Side-chain substitutions in a minibinder against the protease Prp

The target was the ribosomal processing cysteine protease Prp: MIRVTVLVDSEQHYAGIQMLGHAGLSDDHQEGQELVCAAVSALTFNMTNSVEQFTEDSFEVDQEEKSGAFHFRFTSNISSGSQLLMNSLVLGLQDIEEEYGEPYIKIRFKEV

The starting design was an 84-residue minibinder: NDDDEKLRRAERRLVALLLMLLAVRNELRYLHRKDARLAAAGEPDERVQRRIRDLEEEAEELLDMIEEAKAAVARQRRRARRDQ

Predicted starting complex, target first:
Amino acid sequence: MIRVTVLVDSEQHYAGIQMLGHAGLSDDHQEGQELVCAAVSALTFNMTNSVEQFTEDSFEVDQEEKSGAFHFRFTSNISSGSQLLMNSLVLGLQDIEEEYGEPYIKIRFKEV
Amino acid sequence: NDDDEKLRRAERRLVALLLMLLAVRNELRYLHRKDARLAAAGEPDERVQRRIRDLEEEAEELLDMIEEAKAAVARQRRRARRDQ
């Protein structure tokens, strides 16, 4: 199961996203888990690349090889373009969660 | 029917592999830019470079699996038409 935490700042903007259990190729996946993992990864890195290409905003990405964890966080002001990109990512992840749900993906929101 | 279900399963596997390749290429795009920035700053990061090599290897494996999956879809499409 992919556990997603969306970080919400004091202005109610999405300031970051954390993922745990984002798996690569594995024989122990549940049926359909590979499709969910691929969709989540494609959306996530498309957002990351779009922030870098289309905005001047600064961010950090940390990946942990053992856990497969992914951490994205803005380190500067969050431009309106980045806000739109994060809204789009969260919408897509919520659509995946609605279609598949547990045991595939779970999304929670955390104030920071 | 059984042949139609096998066709749908083969098609879902092909779609999953194509999405995996897209995800790998998106991550590689990010990592290559990060590696270039770190090198320019005099702070090359072996973990980033290792991740790049691992993903390049995964992309080659995915390309092979995609060709096999395309062939499987073609076989199942012929079987599904034959049974009509």
């Amino acid at each position: 199961m992919i556990r997603v935490t969306v970080l919400v700042d004091s202005e109610q903007h999405y300031a970051g996203i954390q993922m745990l259990g984002h798996a690569g190729l594995s024989d122990d996946h549940q049926e359909g888990q590979e499709l969910v993992c691929a969709a989540v990864s494609a959306l996530t890195f498309n957002m990351t690349n779009s922030v870098e290409q289309f905005t001047e905003d600064s961010f950090e990405v940390d990946q942990e090889e053992k856990s497969g964890a992914f951490h994205f966080r803005f380190t500067s002001n969050i431009s309106s373009g980045s806000q739109l990109l994060m809204n789009s990512l969260v919408l897509g992840l919520q659509d995946i969660e609605e279609e598949y749900g547990e045991p595939y993906i779970k999304i929670r929101f955390k104030e920071v | 029917n059984d042949d139609d279900e096998k066709l749908r399963r083969a098609e879902r596997r092909l779609v999953a592999l194509l999405l995996m390749l897209l995800a790998v290429r998106n991550e590689l795009r990010y990592l290559h830019r990060k590696d270039a920035r770190l090198a320019a700053a005099g702070e090359p990061d072996e973990r980033v470079q290792r991740r790049i090599r691992d993903l390049e290897e995964e992309a080659e494996e995915l390309l092979d699996m995609i060709e096999e999956a395309k062939a499987a879809v073609a076989r199942q499409r012929r079987r599904a038409r034959r049974d009509q």

None of these binders was made or assayed; all structures and binding effects are predictions.

The first candidate, Ala16Ser/Tyr30Leu/Arg33Glu, was predicted to bind far less strongly than its parent, the best design at the time. All three positions lay on the binder's first helix. Ala16 had touched Prp's Leu35, Tyr30 had rested against Prp's Phe45, Thr48, Phe59 and Val61, and Arg33 had formed a salt bridge with Prp's Glu52. The candidate had no reliable binding pose. Removing the ring and bringing like charges together were both plausible causes, but their effects could not be separated.

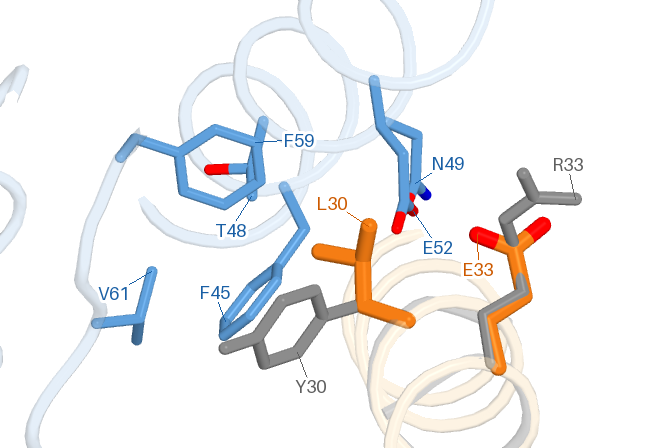
Tyr30Leu and Arg33Glu overlaid on the parent's pose, with old side chains in gray, new ones in orange, and Prp residues including Phe45, Glu52 and Val61 in blue. These views use one predicted model apiece and draw its polar contacts as dashes; the text follows the consensus of the predictions, so the two can differ.

Next to the parent, the Ala23Leu variant bound far worse in the prediction. The methyl group of Ala23, in the first helix, had sat against Ser41 and Ala42 on a Prp helix. The leucine variant could not be placed with confidence, suggesting that the helices approached too closely here to admit a larger side chain.

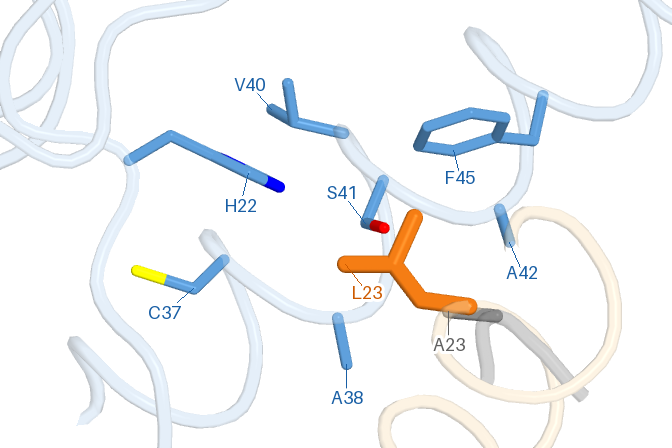
Ala23Leu overlaid on the parent's pose, near Prp's Ala38, Ser41, Ala42 and Phe45.

With Arg37Tyr, predicted binding fell sharply. Arg37, farther along the same helix, had made a second salt bridge to Prp's Glu52. Tyrosine can donate a hydrogen bond but has no positive charge, which may explain why no dependable complex emerged.

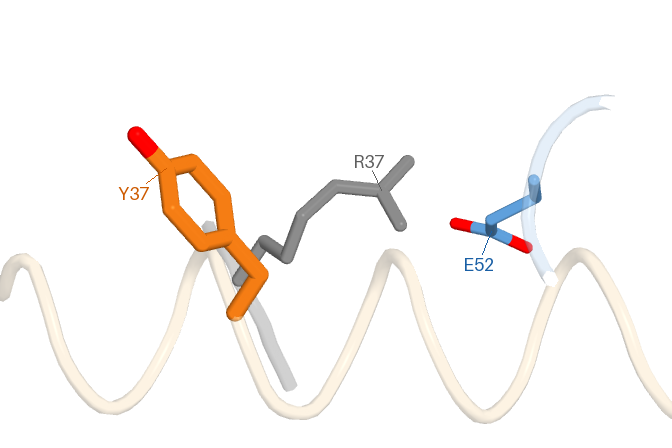
Arg37Tyr overlaid on the parent's pose, beside Prp's Glu52.

When the binder took on Tyr30Phe, its predicted engagement with Prp was preserved. Like tyrosine, phenylalanine lay against the target's helical Phe45 and Thr48 and its strand residues Phe59 and Val61, and the backbone hydrogen bond to Prp's Asn49 remained. The hydroxyl therefore appeared dispensable. With no clear gain, the parent was retained.

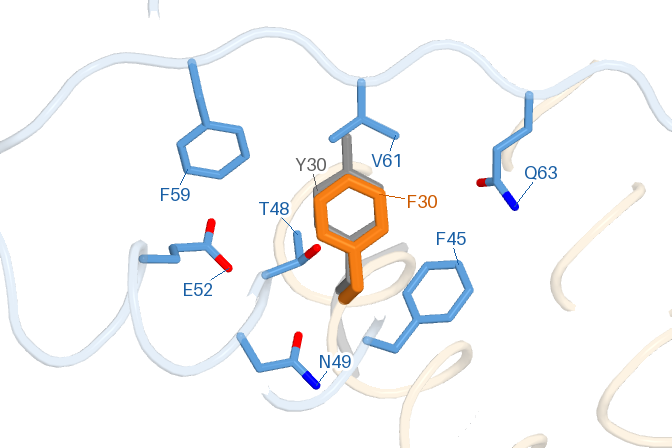
Tyr30Phe among Prp's Phe45, Thr48, Asn49, Phe59 and Val61.

Carrying Glu27Asp, the binder was expected to be much weaker than the parent. Glu27, in the first helix, had leaned on Prp's Phe45 and hydrogen-bonded to Gln63 on a target strand. Aspartate kept the charge, yet gave no trustworthy pose. Being one methylene shorter, it may have been unable to reach the glutamine, and it also favors helices less.

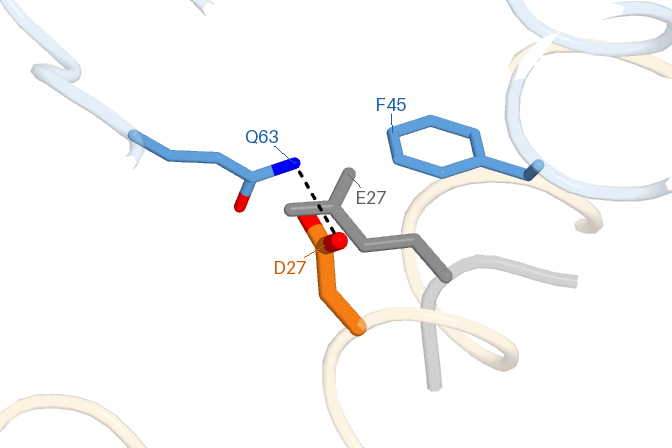
Glu27Asp with Prp's Phe45 and Gln63.

Once altered by Ala16Ser/Tyr30Gln/Arg33His, the binder was predicted to hold Prp far less strongly, and its placement became uncertain. Serine put a polar group beside the target's Leu35, glutamine replaced the ring beside Phe45 and Val61, and histidine offered Glu52 a shorter, mostly neutral partner. Any of these could have contributed.

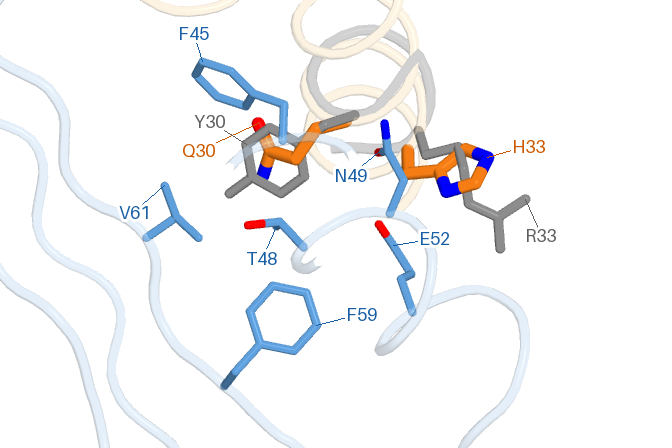
Tyr30Gln and Arg33His near Prp's Phe45, Thr48, Glu52 and Val61.

Compared with the parent, Met20Gln/Glu27Leu/Arg50Asn was modelled as binding far worse, with no convincing pose. The binder's Met20 had contacted Prp's Leu25, Glu34 and Ala38, a partly nonpolar surface probably less suited to glutamine. Leucine at position 27 could not reproduce the hydrogen bond to Prp's Gln63. Arg50, on the binder's second helix, had made no lasting contact. The loss could not be assigned to one substitution.

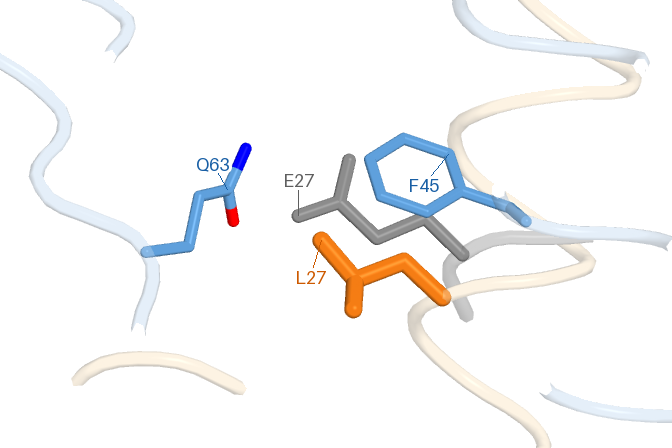
Glu27Leu with Prp's Phe45 and Gln63.

The effect of Leu22Glu was a clear drop in predicted binding, though a smaller one than the preceding losses. Leu22, in the first helix, had covered Prp's Ala42, and the variant's contacts could not be established. A carboxylate beside a methyl group would probably give up hydration without gaining a polar partner.

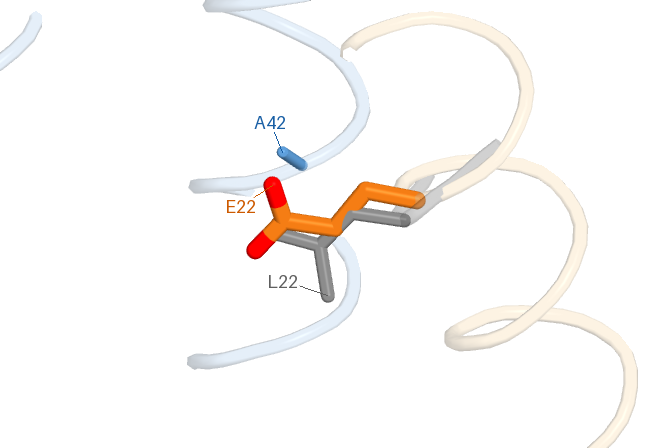
Leu22Glu beside Prp's Ala42.

On taking Tyr30Glu, the binder's expected engagement was severely impaired, and no reliable arrangement was found. This substitution changed the aromatic position alone. Since phenylalanine had been tolerated, the likely cause was the exchange of a broad ring for a charged group against Prp's largely nonpolar patch of Phe45, Thr48, Phe59 and Val61.

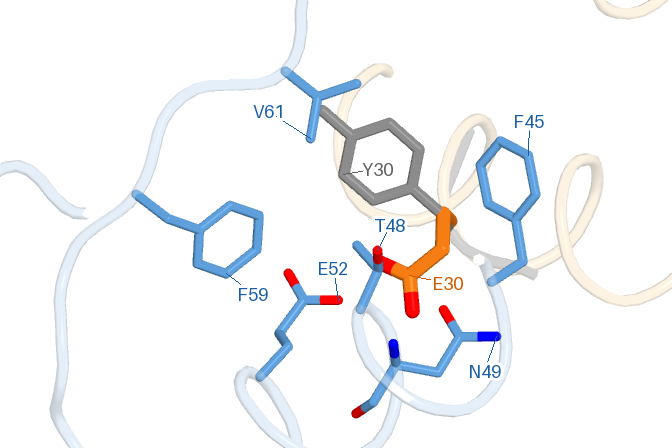
Tyr30Glu overlaid on the parent's pose, among Prp's Phe45, Thr48, Phe59 and Val61.

Bearing Ala16Val, the candidate was predicted to be a much stronger binder than the parent. Alanine had reached only Prp's Leu35, whereas valine touched both Leu35 and Glu34. Its additional methyl groups presumably filled spare room and buried more nonpolar surface. This candidate became the parent.

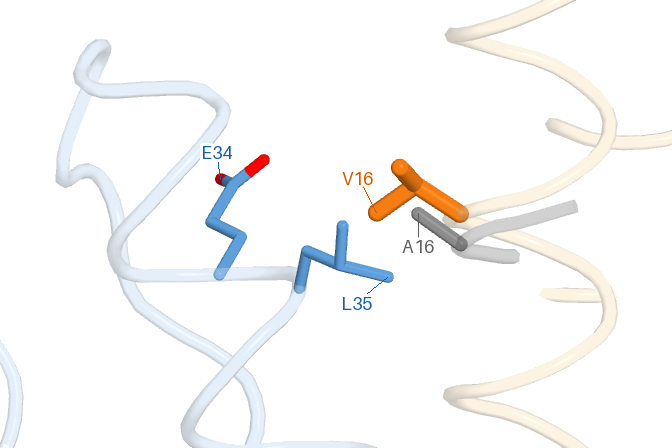
Ala16Val against Prp's Glu34 and Leu35.

Changed by Arg29Thr, the new parent was computed to bind far less strongly. Arg29, in the first helix, had lain against Prp's Asn49, and the threonine variant had no dependable pose. Threonine is shorter, uncharged and less favorable in a helix, but the single contact at stake did not explain so large a loss.

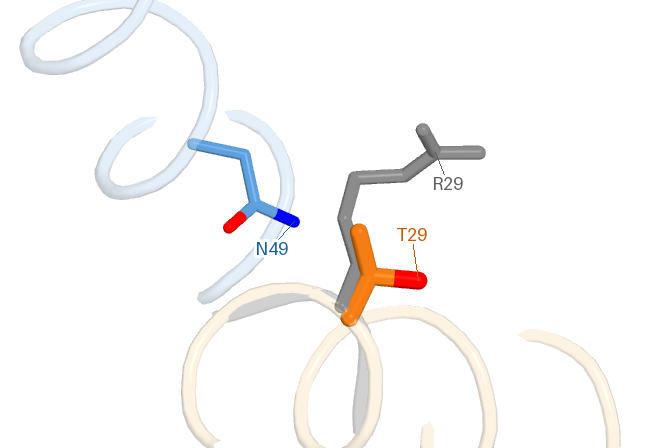
Arg29Thr overlaid on the parent's pose, beside Prp's Asn49.

Set against the Val16 parent, Tyr30Phe bound about equally well in the model. The ring again met Prp's Phe45, Thr48, Phe59 and Val61, and the backbone bond to Asn49 persisted. The hydroxyl seemed unnecessary in this background too, and the parent stayed as it was.

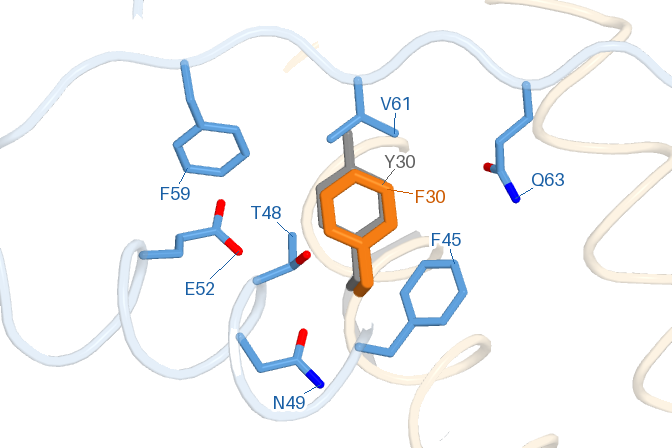
Tyr30Phe with Prp's Phe45, Thr48, Asn49, Phe59 and Val61.

With Arg9Glu/Arg37Ile/Glu58Asp, predicted binding went down. The binder's Arg9 had grazed Prp's Glu31, while glutamate made no persistent contact. Ile37 only brushed Prp's Glu52, where arginine had formed a salt bridge. On the second helix, Asp58 kept the contact that Glu58 had made with Prp's Leu25. The binder's Val16 also lost touch with Prp's Glu34. Removing positive charges near target glutamates was a reasonable explanation, although no substitution was isolated.

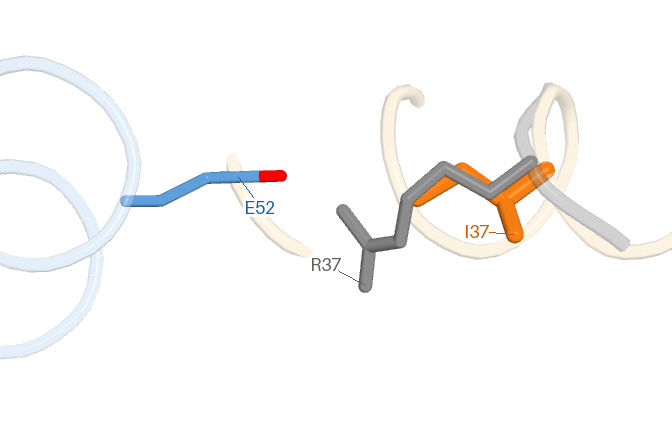
Arg37Ile beside Prp's Glu52.

When the binder acquired Arg29Leu, its modelled engagement was greatly impaired. Arginine's contact with Prp's Asn49 gave way to an uncertain pose. Leucine is well suited to helices, so poor helix formation was unlikely to be a shared explanation for the losses at this position. The contacts left the cause open.

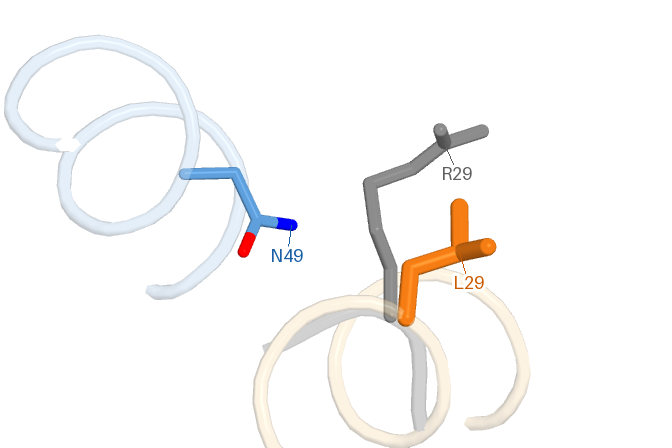
Arg29Leu overlaid on the parent's pose, beside Prp's Asn49.

Carrying Arg37Tyr alongside Val16, the candidate was predicted to be far weaker than the parent. As before, the arginine that paired with Prp's Glu52 was removed and no credible complex resulted. Better packing at position 16 apparently could not compensate. Both replacements tried at position 37 were consistent with a preference for positive charge.

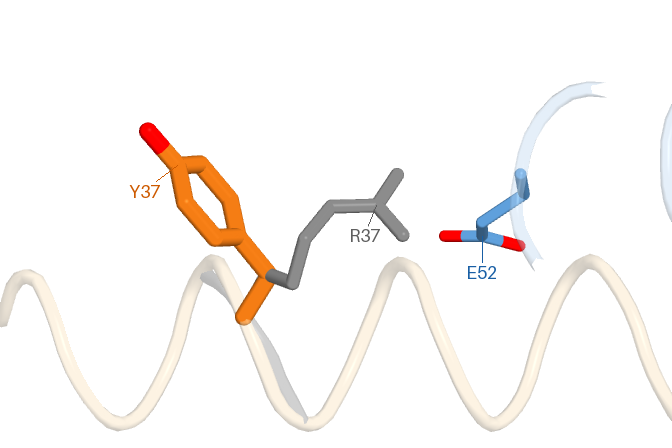
Arg37Tyr overlaid on the parent's pose, near Prp's Glu52.

After the substitution Leu19Val, the binder was expected to bind more strongly. In this parent, Leu19 of the first helix had contacted Prp's Ala38 and Ala39. Valine kept both and added Leu35, although the binder's Val16 no longer reached Prp's Glu34. The more compact side chain may have let the helices nest more closely. This candidate, with valines at 16 and 19, became the parent.

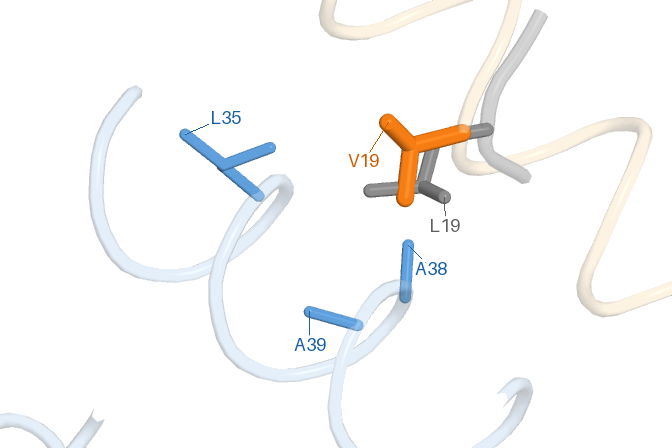
Leu19Val against Prp's Leu35, Ala38 and Ala39.

Relative to that parent, the Glu58Leu variant was predicted to bind far worse and could not be positioned reliably. Glu58, on the second helix, had no stable target contact in this background, so the interface did not account for the result. An effect on the binder's own fold or charge balance was possible.

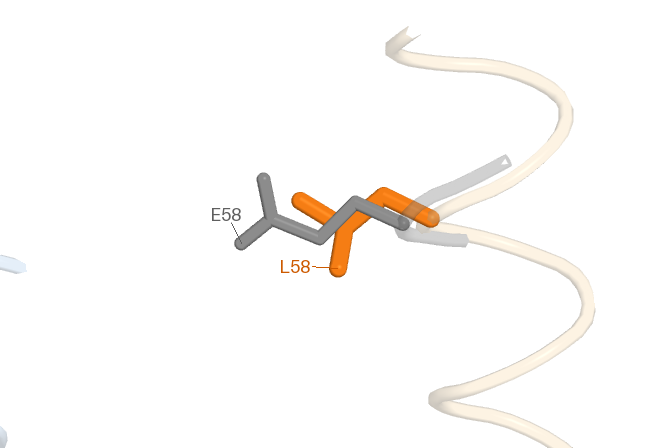
Glu58Leu, with no Prp residue close enough to be drawn.

With Tyr30Thr, computed binding dropped steeply and the pose became doubtful. The parent's tyrosine had covered Prp's Phe45, Thr48 and Val61. Threonine was probably too small to span that surface. Of the residues tried here, only the aromatic ones had been compatible with a well-defined complex.

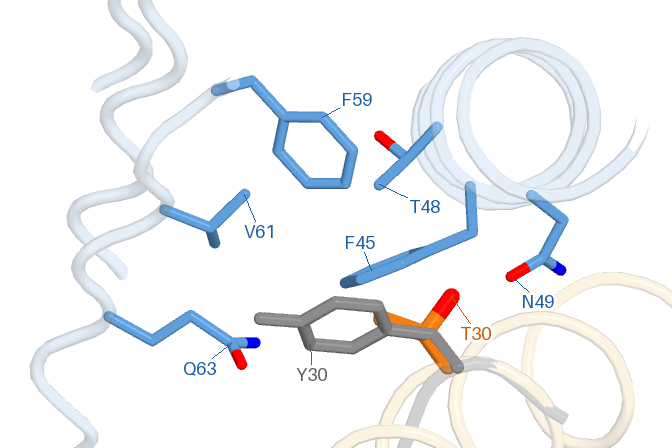
Tyr30Thr overlaid on the parent's pose, among Prp's Phe45, Thr48, Phe59 and Val61.

When the binder took on Arg25Gly/Arg29Thr/Tyr30Phe, its predicted engagement was enhanced, and the candidate replaced the parent. Neither arginine nor glycine at binder position 25 made steady contact with Prp. Thr29 touched the target's Asn49 as arginine had, and Phe30 kept the contacts with Phe45, Thr48 and Val61 and the backbone bond to Asn49. The binder's Arg33 lost its salt bridge to Prp's Glu52, though it still lay against that residue. These contacts did not explain the gain, and no single substitution could be credited. In the earlier background, Tyr30Phe alone had been neutral and Arg29Thr alone very unfavorable, so the effect of threonine seemed to depend on the surrounding sequence.

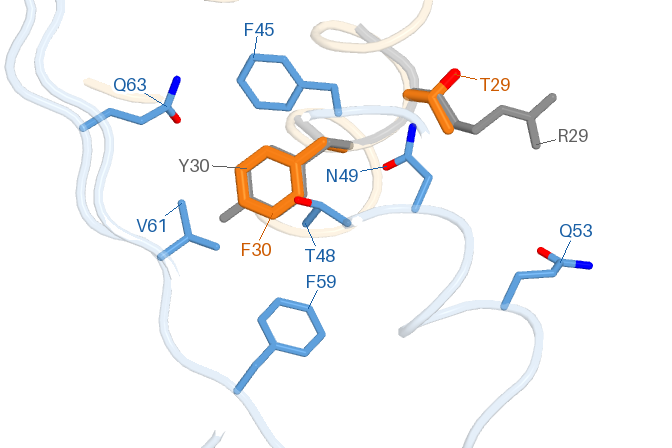
Tyr30Phe and Arg29Thr near Prp's Phe45, Thr48, Asn49, Gln53 and Val61.

This candidate was the best overall, combining Ala16Val/Leu19Val/Arg25Gly/Arg29Thr/Tyr30Phe. It had a confidently modelled interface and was predicted to bind far better than the starting design.

Its sequence was: NDDDEKLRRAERRLVVLLVMLLAVGNELTFLHRKDARLAAAGEPDERVQRRIRDLEEEAEELLDMIEEAKAAVARQRRRARRDQ

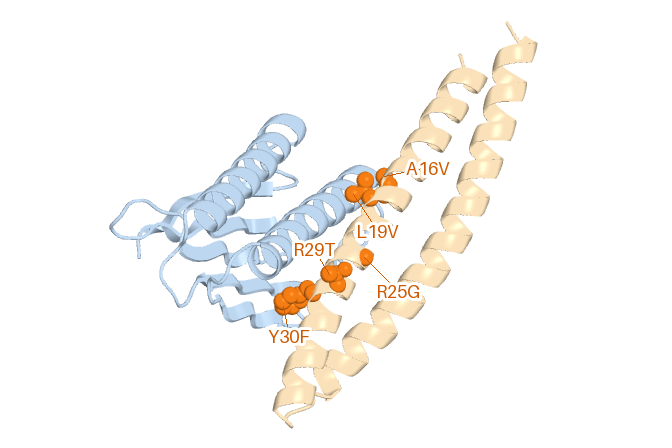
The whole final complex, with Prp in pale blue, the binder in pale orange, and side chains that differ from the start as orange spheres.

Against Prp, the predictions favored one binder helix with a closely fitted nonpolar face. Valines at binder positions 16 and 19 suited the target's Leu35, Ala38 and Ala39, with Met20 and Leu22 covering Ala38 and Ala42 respectively. Position 23 favored a small side chain against Prp's Ser41 and Ala42, and position 30 an aromatic ring, tyrosine or phenylalanine, over Prp's Phe45, Thr48 and Val61.

Polar contacts completed the best design. The binder's Asn26, which was never varied, hydrogen-bonded to Prp's Ala42 backbone and Asn49, and Glu27 reached Prp's Gln63. Arg13 and Arg37 formed salt bridges with the target's Glu34 and Glu52, while Arg33 hydrogen-bonded to its Gln53 and Asn49 backbone. The predictions disfavored bulk at binder position 23, an acid at 22, a shortened side chain at 27, a nonaromatic residue at 30, loss of the positive charge at 37, and leucine at 29 or 58. Threonine at 29 was favored only as part of the combination in which it was carried forward.